# Changes to a minibinder against a pteridine diphosphokinase

The target is 2-amino-4-hydroxy-6-hydroxymethyldihydropteridine diphosphokinase from Actinomycetota.

Target sequence: MTHVVLSIGANLGDAETMVYQTINQLSEILKESKASRIYQTAPVGIEDQPEFFNAVVVGEWSGTAYELLKRTSKLEEAAGREREIRWGARTLDIDIVSFGDEVSFEPELTLPHPRAHERLFVLVPWLEVEPDATLVGKGSVRFIADELQAAGVGL

Starting binder sequence: SIMSLEEILEELKDMKEQAKELMKSPVVGSLAKQALGAIKKLEKKVRKGMKKVEEEGEEVKEEVEEEMQKYYDPILNHLINWKELAQ

The predicted pose of the binder on its target:
């Protein structure tokens, strides 16, 4: 079993419900799962975008990182298929933030996620469920989040 | 902007030296060893890409360069992060 950290985001349609449903689906996939609250977050730098809803889910996974990516991609595709009649919109993003202590340099599966350490909408929900979290190759999540907040980065 | 294949190859030589230095770190040394392996693998891909451009011509050059860039960026980003942590 590998400890995994997943970030969920949505900003189209009923995005809060989409995030809630995704949390429930991931709780069926992961053992001993824990989820953060759902956070309402502002899009970066663009005031005309819909608000985002974000959460973090952690838990235990028995497969490989690629098998997890395949499962999360299916959930994303299902969300996009629901909206095919309305054309073009995909509302759900599920990112693998970390997969144990694994490091991957593959473009389609970079581990840890290459931008999670810059995103309070990932780090804050993650700290809610894992206050002592560390990110391999970056260190304490709490320290990273404190530095971003001090620099004026918003949720 | 997209680096040329020659620029990527030159940067990979420098990144190998950076990875070897980071391997001395007790904090990131084992991670740096993994990066050295990835750098060597990408060198092989870049050289095969250069041969493909020579054989198929300029029309495939940009596509090959874009593909190599996708592999280059994650390695560089990890090395930058680890150099910061090792300080």
């Amino acid at each position: 079993m590998t400890h995994v950290v997943l970030s969920i985001g949505a900003n189209l349609g009923d995005a809060e419900t989409m995030v809630y449903q995704t949390i429930n689906q991931l709780s069926e996939i992961l053992k001993e799962s824990k989820a953060s609250r759902i956070y309402q977050t502002a899009p970066v730098g663009i005031e005309d975008q819909p608000e985002f809803f974000n959460a973090v889910v952690v838990g235990e996974w028995s497969g490989t990182a690629y098998e997890l990516l395949k499962r999360t991609s299916k959930l994303e595709e299902a969300a996009g298929r629901e909206r095919e009649i309305r054309w073009g919109a995909r509302t759900l993003d599920i990112d693998i933030v970390s997969f144990g202590d694994e490091v991957s340099f593959e473009p389609e599966l970079t581990l840890p996620h290459p931008r999670a350490h810059e995103r309070l909408f990932v780090l804050v929900p993650w700290l809610e469920v894992e206050p002592d979290a560390t990110l391999v190759g970056k260190g304490s999540v709490r320290f990273i989040a404190d530095e971003l907040q001090a620099a004026g980065v918003g949720l | 902007s997209i680096m040329s294949l020659e620029e990527i190859l030159e940067e990979l030589k420098d990144m190998k030296e950076q990875a070897k230095e980071l391997m001395k770190s007790p904090v990131v040394g084992s991670l740096a060893k993994q990066a050295l392996g990835a750098i060597k693998k990408l060198e092989k891909k870049v050289r095969k890409g250069m041969k493909k451009v020579e054989e198929e011509g300029e029309e495939v050059k940009e596509e090959v360069e874009e593909e190599m860039q996708k592999y280059y960026d994650p390695i560089l980003n990890h090395l930058i992060n680890w150099k910061e942590l090792a300080q």

All structures and binding effects described here are computed predictions, not experimental measurements.

## Round 1: P74L

Should the binder carry P74L, its predicted affinity for the target will fall sharply. In the starting design, which is the first parent, Pro74 of helix 3 rests against the target's Phe105. With leucine, the binder cannot be placed reliably on the target, perhaps because the longer side chain does not fit. Proline stays.

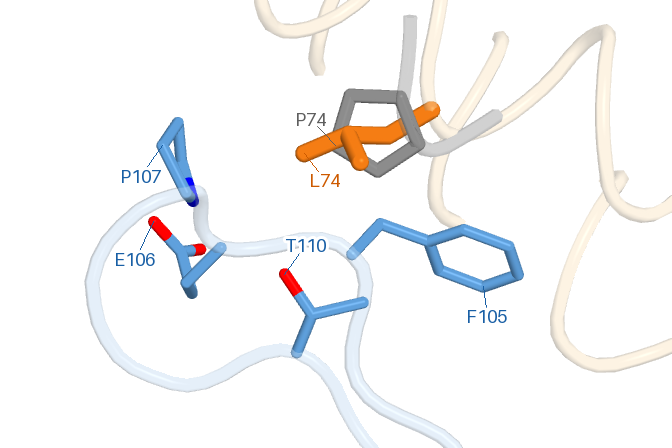
P74L, with the old side chain in gray, the new one in orange, and target residues Phe105, Glu106, Pro107 and Thr110 in blue. In every panel, a dashed line is a polar contact in that particular model; a bond that most other predictions lack is treated as absent in the text.

## Round 2: A35L

Our model suggests that A35L has little effect on recognition of the target. Alanine and leucine at this helix 2 position both meet the target's Phe105. The binder's Gln34 now reaches that ring too, and its Asn81 hydrogen-bonds to target His117, while its His78 loses contact with target Val103. The extra bulk seems tolerated without benefit, and the parent is unchanged.

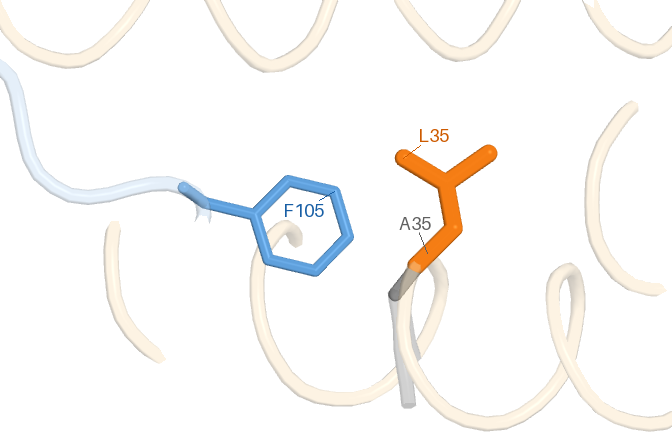
A35L beside the target's Phe105.

## Round 3: A35L+M50I

The A35L+M50I variant, modelled in complex with the target, seemingly binds much as the parent does. The contact shifts of the previous round recur, and binder Pro74 additionally touches target Thr110. Neither methionine nor isoleucine at position 50 of helix 2 engages the target consistently, which may be why that change adds nothing evident. Neither change is kept.

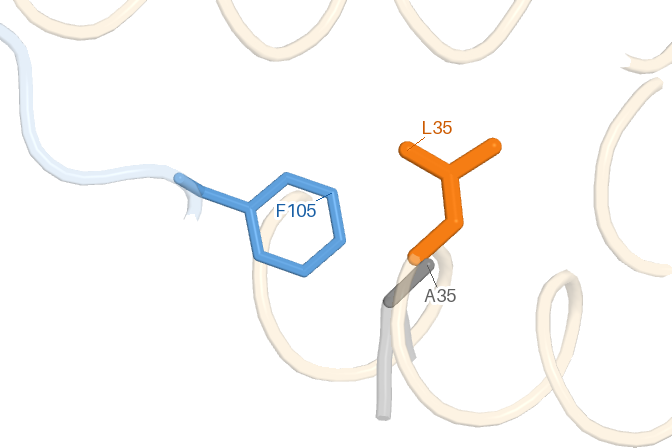
A35L, from the double variant, with the target's Phe105.

## Round 4: K70R+I80T

The predicted consequence of K70R+I80T is strengthened binding. In helix 3, Arg70 keeps lysine's positive charge and its contact with the target's Pro107. Position 80 becomes smaller and more polar, but has no lasting contact with the target before or after. The contacts do not explain the gain, and neither change can be credited alone. The pair is carried forward as the new parent.

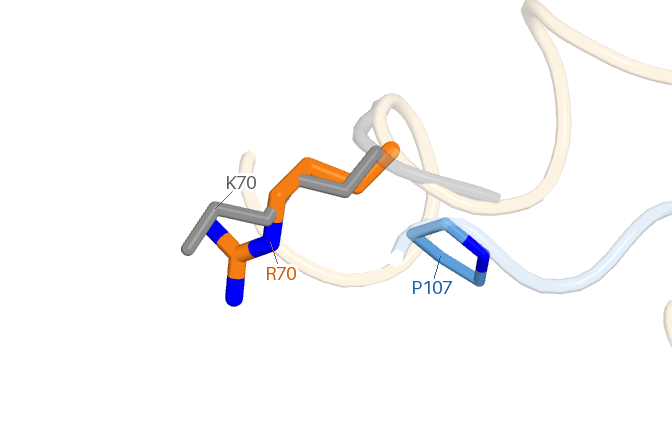
K70R next to the target's Pro107.

## Round 5: L85Q

Here L85Q raises predicted binding. Leu85, near the end of helix 3, lies against the target's Gly137 and Lys138, whereas glutamine touches only Lys138. Elsewhere, binder Pro74 gains a contact with target Pro107, and binder His78 loses one with target Val103. A polar amide may suit the surroundings of a charged lysine better than leucine does. L85Q joins the parent.

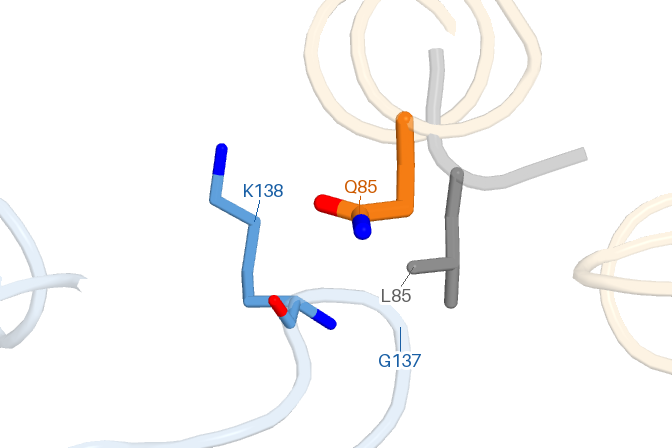
L85Q with target residues Gly137 and Lys138.

## Round 6: Q34V+A35V

Should the binder carry Q34V+A35V, its affinity is expected to drop steeply. Both helix 2 positions touch the target's Phe105 before and after, but binder Pro74 parts from target Pro107. Valine branches close to the backbone and is a relatively poor helix former, so two in succession may disturb this helix or its fit against the ring. Their effects cannot be separated, and both are dropped.

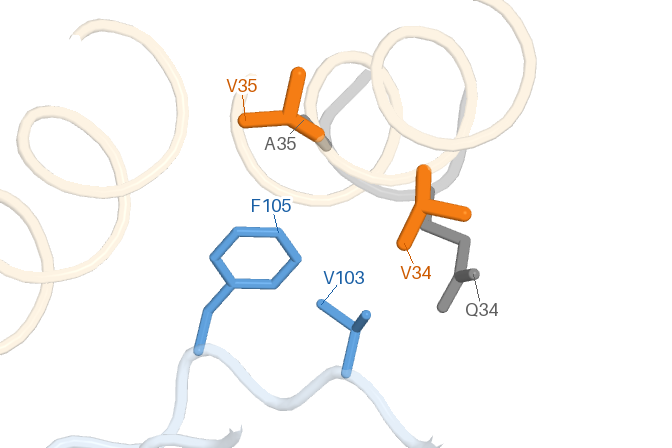
Q34V+A35V near the target's Val103 and Phe105.

## Round 7: H78I+W82S

Our model suggests that H78I+W82S severely hinders recognition of the target. In the parent's helix 3, His78 hydrogen-bonds to the backbone of target Ser104 and Leu111 and touches Phe105, Thr110 and Pro112. The binder's Trp82 covers target Val103, Phe105 and Gly137. The variant has no dependable bound arrangement. An isoleucine side chain cannot form those hydrogen bonds, and serine lacks tryptophan's broad surface, so either loss or both could be responsible. The parent is retained.

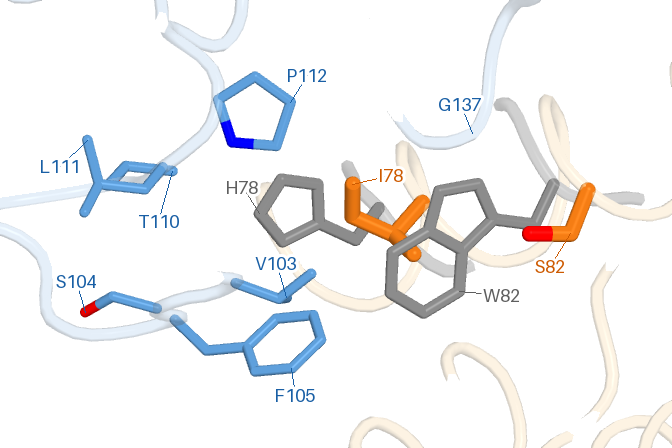
H78I+W82S among target residues including Val103, Ser104, Phe105, Leu111 and Gly137.

## Round 8: I75V+E84F

Modelled in complex with the target, the I75V+E84F variant is seemingly a weaker binder. In helix 3, Val75 still meets target Phe105, though with one carbon fewer than isoleucine. Binder Glu84 only grazes target Lys138, and phenylalanine gives up both that contact and the complementary charge. The binder's Gln34 and Pro74 also separate from target Phe105 and Pro107, respectively. Looser packing and lost attraction are both plausible causes, and neither change is adopted.

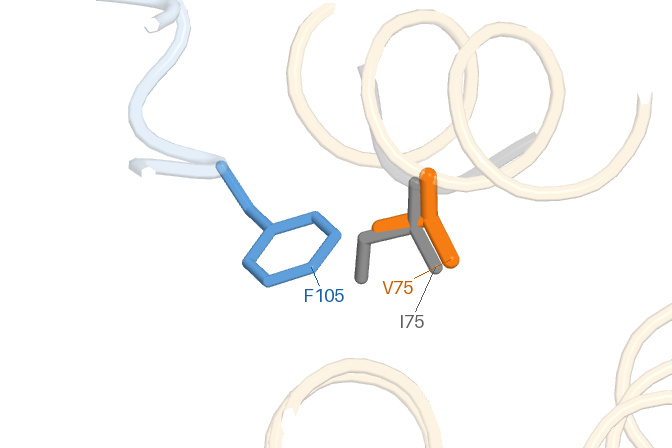
I75V beside the target's Phe105.

## Round 9: I75M

The computed consequence of I75M is greatly weakened binding. Methionine keeps isoleucine's contact with target Phe105, yet the same contacts of binder Gln34 and Pro74 disappear, along with the hydrogen bond from binder His78 to the backbone of target Ser104. Isoleucine's shape may help seat the target loop in a way that a longer, flexible chain cannot. Ile75 remains.

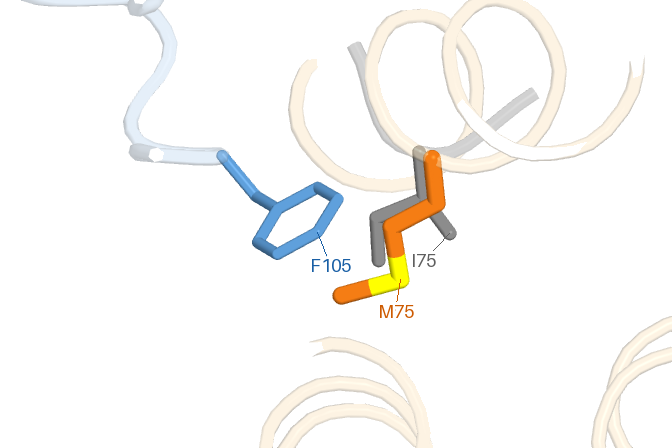
I75M with the target's Phe105.

## Round 10: A35M

Here A35M keeps predicted binding about steady. Methionine touches target Phe105 as alanine does, while the binder's neighbouring Gln34 loses contact with the ring. As with leucine, there appears to be room for a longer side chain but no reward for it, and the parent keeps alanine.

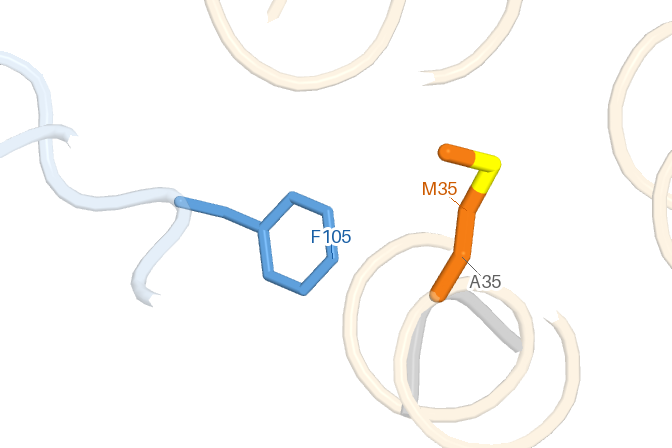
A35M next to the target's Phe105.

## Round 11: P74V

Should the binder carry P74V, its modelled affinity will rise. Valine preserves proline's contacts with target Phe105 and Pro107. Binder Tyr71 gains a hydrogen bond to target Glu106, and binder His78 trades contacts with target Thr110 and Pro112 for one with Val103. Valine restores the backbone NH that proline lacks, which may regularize helix 3. Leucine does so too and fares badly, so compactness probably matters as well. P74V enters the parent.

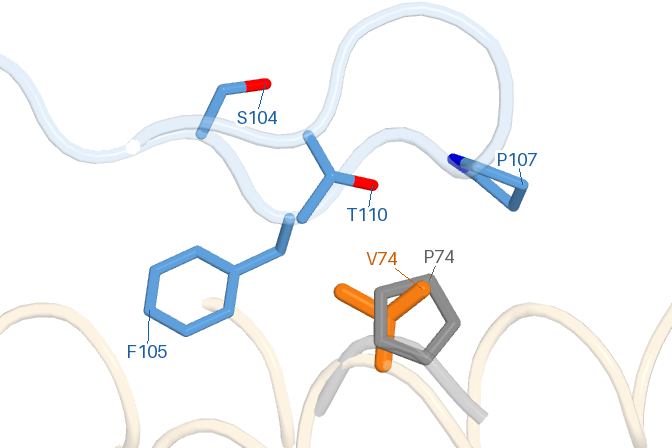
P74V with target residues Ser104, Phe105, Pro107 and Thr110.

## Round 12: L31G+N81D

Our model suggests that L31G+N81D strongly impairs recognition of the target. Leu31 of helix 2 rests on target Val136, whereas glycine merely brushes Val103 and Phe105. In helix 3, Asp81 turns asparagine's contact with target Lys138 into a salt bridge, but binder Glu84 loses its own bridge to that lysine. Binder His78 also loses its hydrogen bond to target Leu111. The variant seems to exchange one ion pair for another while sacrificing hydrophobic packing, and it is set aside.

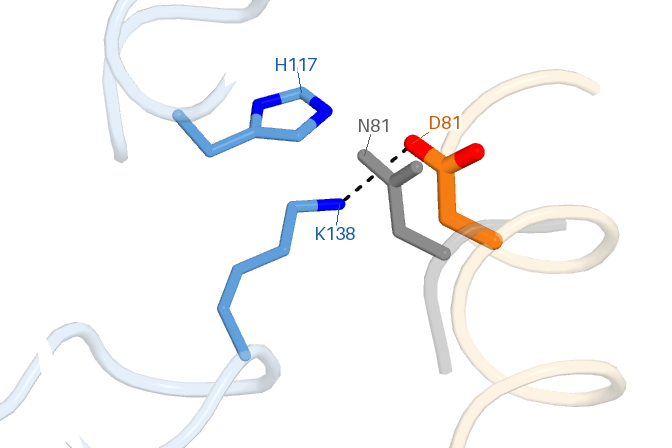
N81D with the target's His117 and Lys138.

## Round 13: L31N

The L31N variant, modelled with the target, appears to be a weaker binder. In place of leucine's packing against target Val136, asparagine makes only glancing contacts with Val103, Phe105, Val136 and Gly137. A polar amide is probably a poor match for this largely nonpolar patch, which suggests that losing leucine also contributes to the previous result. Leu31 stays.

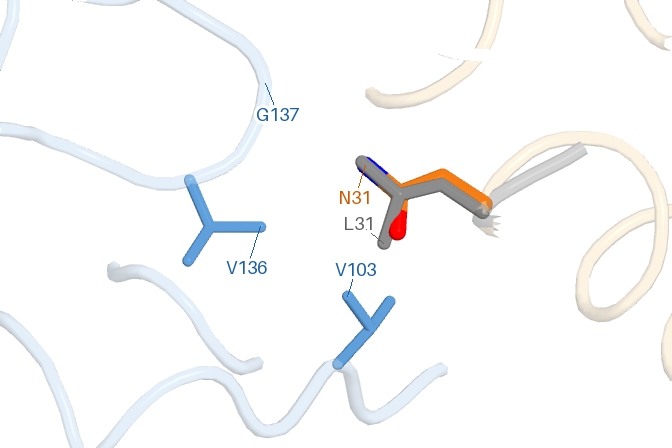
L31N near target residues Val103, Val136 and Gly137.

## Round 14: Q85A

The expected consequence of Q85A is roughly preserved binding. Glutamine leans on target Lys138, while alanine only skims Gly137 and Lys138. Binder Asn81 gains a hydrogen bond to target His117, and binder His78 loses touch with target Val103. The earlier gain at position 85 may therefore owe more to removing leucine than to adding glutamine. The parent keeps Gln85.

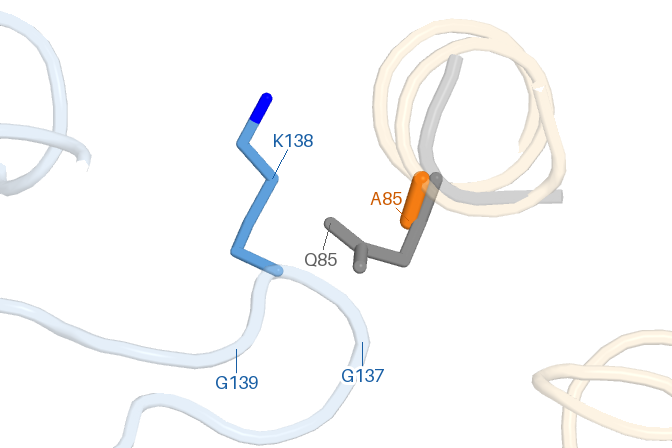
Q85A beside the target's Gly137, Lys138 and Gly139.

## Round 15: Y71V

Here Y71V lowers predicted binding. At this helix 3 position, valine still touches target Pro107 but cannot make tyrosine's hydrogen bond to target Glu106. Tyrosine's reach and hydroxyl group thus appear useful, and the change is not kept.

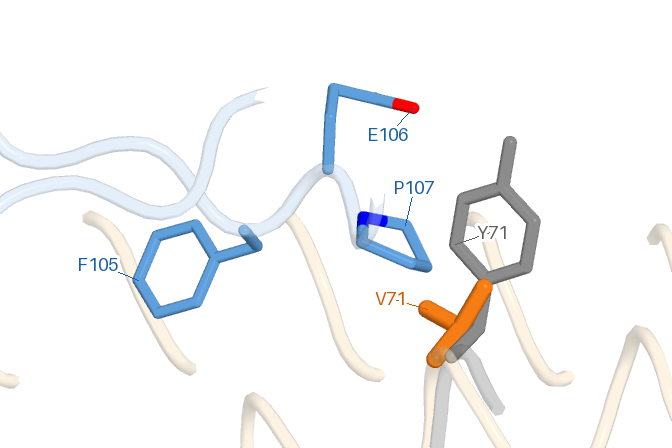
Y71V with target residues Phe105, Glu106 and Pro107.

## The final design: K70R+P74V+I80T+L85Q

The best design overall comes from round 11. Its interface is modelled with confidence, and it is predicted to bind far better than the starting design.

Final binder sequence: SIMSLEEILEELKDMKEQAKELMKSPVVGSLAKQALGAIKKLEKKVRKGMKKVEEEGEEVKEEVEEEMQRYYDVILNHLTNWKEQAQ

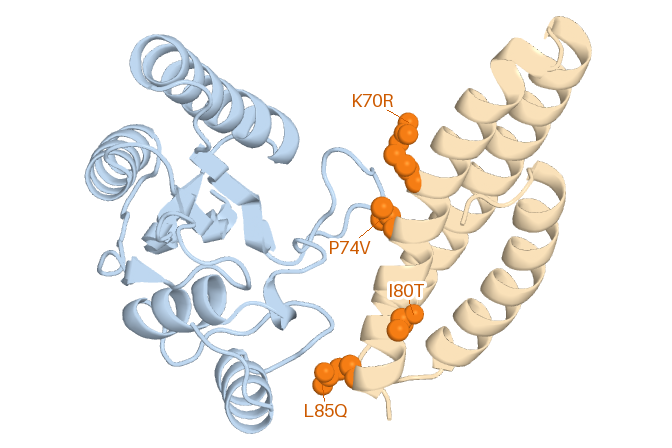
The final complex, with the target in pale blue, the binder in pale orange and the side chains of K70R+P74V+I80T+L85Q as orange spheres.

## What the target wants from a binder

The predictions favor a binder that surrounds the target's loop residue Phe105, using Gln34, Ala35 and Ala38 from helix 2 and Val74, Ile75, His78 and Trp82 from helix 3. Shape seems to count as much as hydrophobicity: compact valine does best at position 74 and isoleucine at 75, whereas position 35 accepts alanine, leucine or methionine. The binder's His78 adds hydrogen bonds to the loop's backbone and its Trp82 a broad aromatic surface, although the two are tested only together.

Around this core, the predictions favor a hydrophobic leucine at binder position 31 against target Val136, and a hydrogen-bonding tyrosine at 71 facing target Glu106. Near target Lys138, the binder's polar Asn81, acidic Glu84 and either glutamine or alanine at 85 serve well. Its Arg70 and Thr80 are favored as a pair.

The changes predicted to be worth avoiding are leucine at 74, methionine at 75, asparagine at 31 and valine at 71, along with the combinations Q34V+A35V, H78I+W82S, I75V+E84F and L31G+N81D.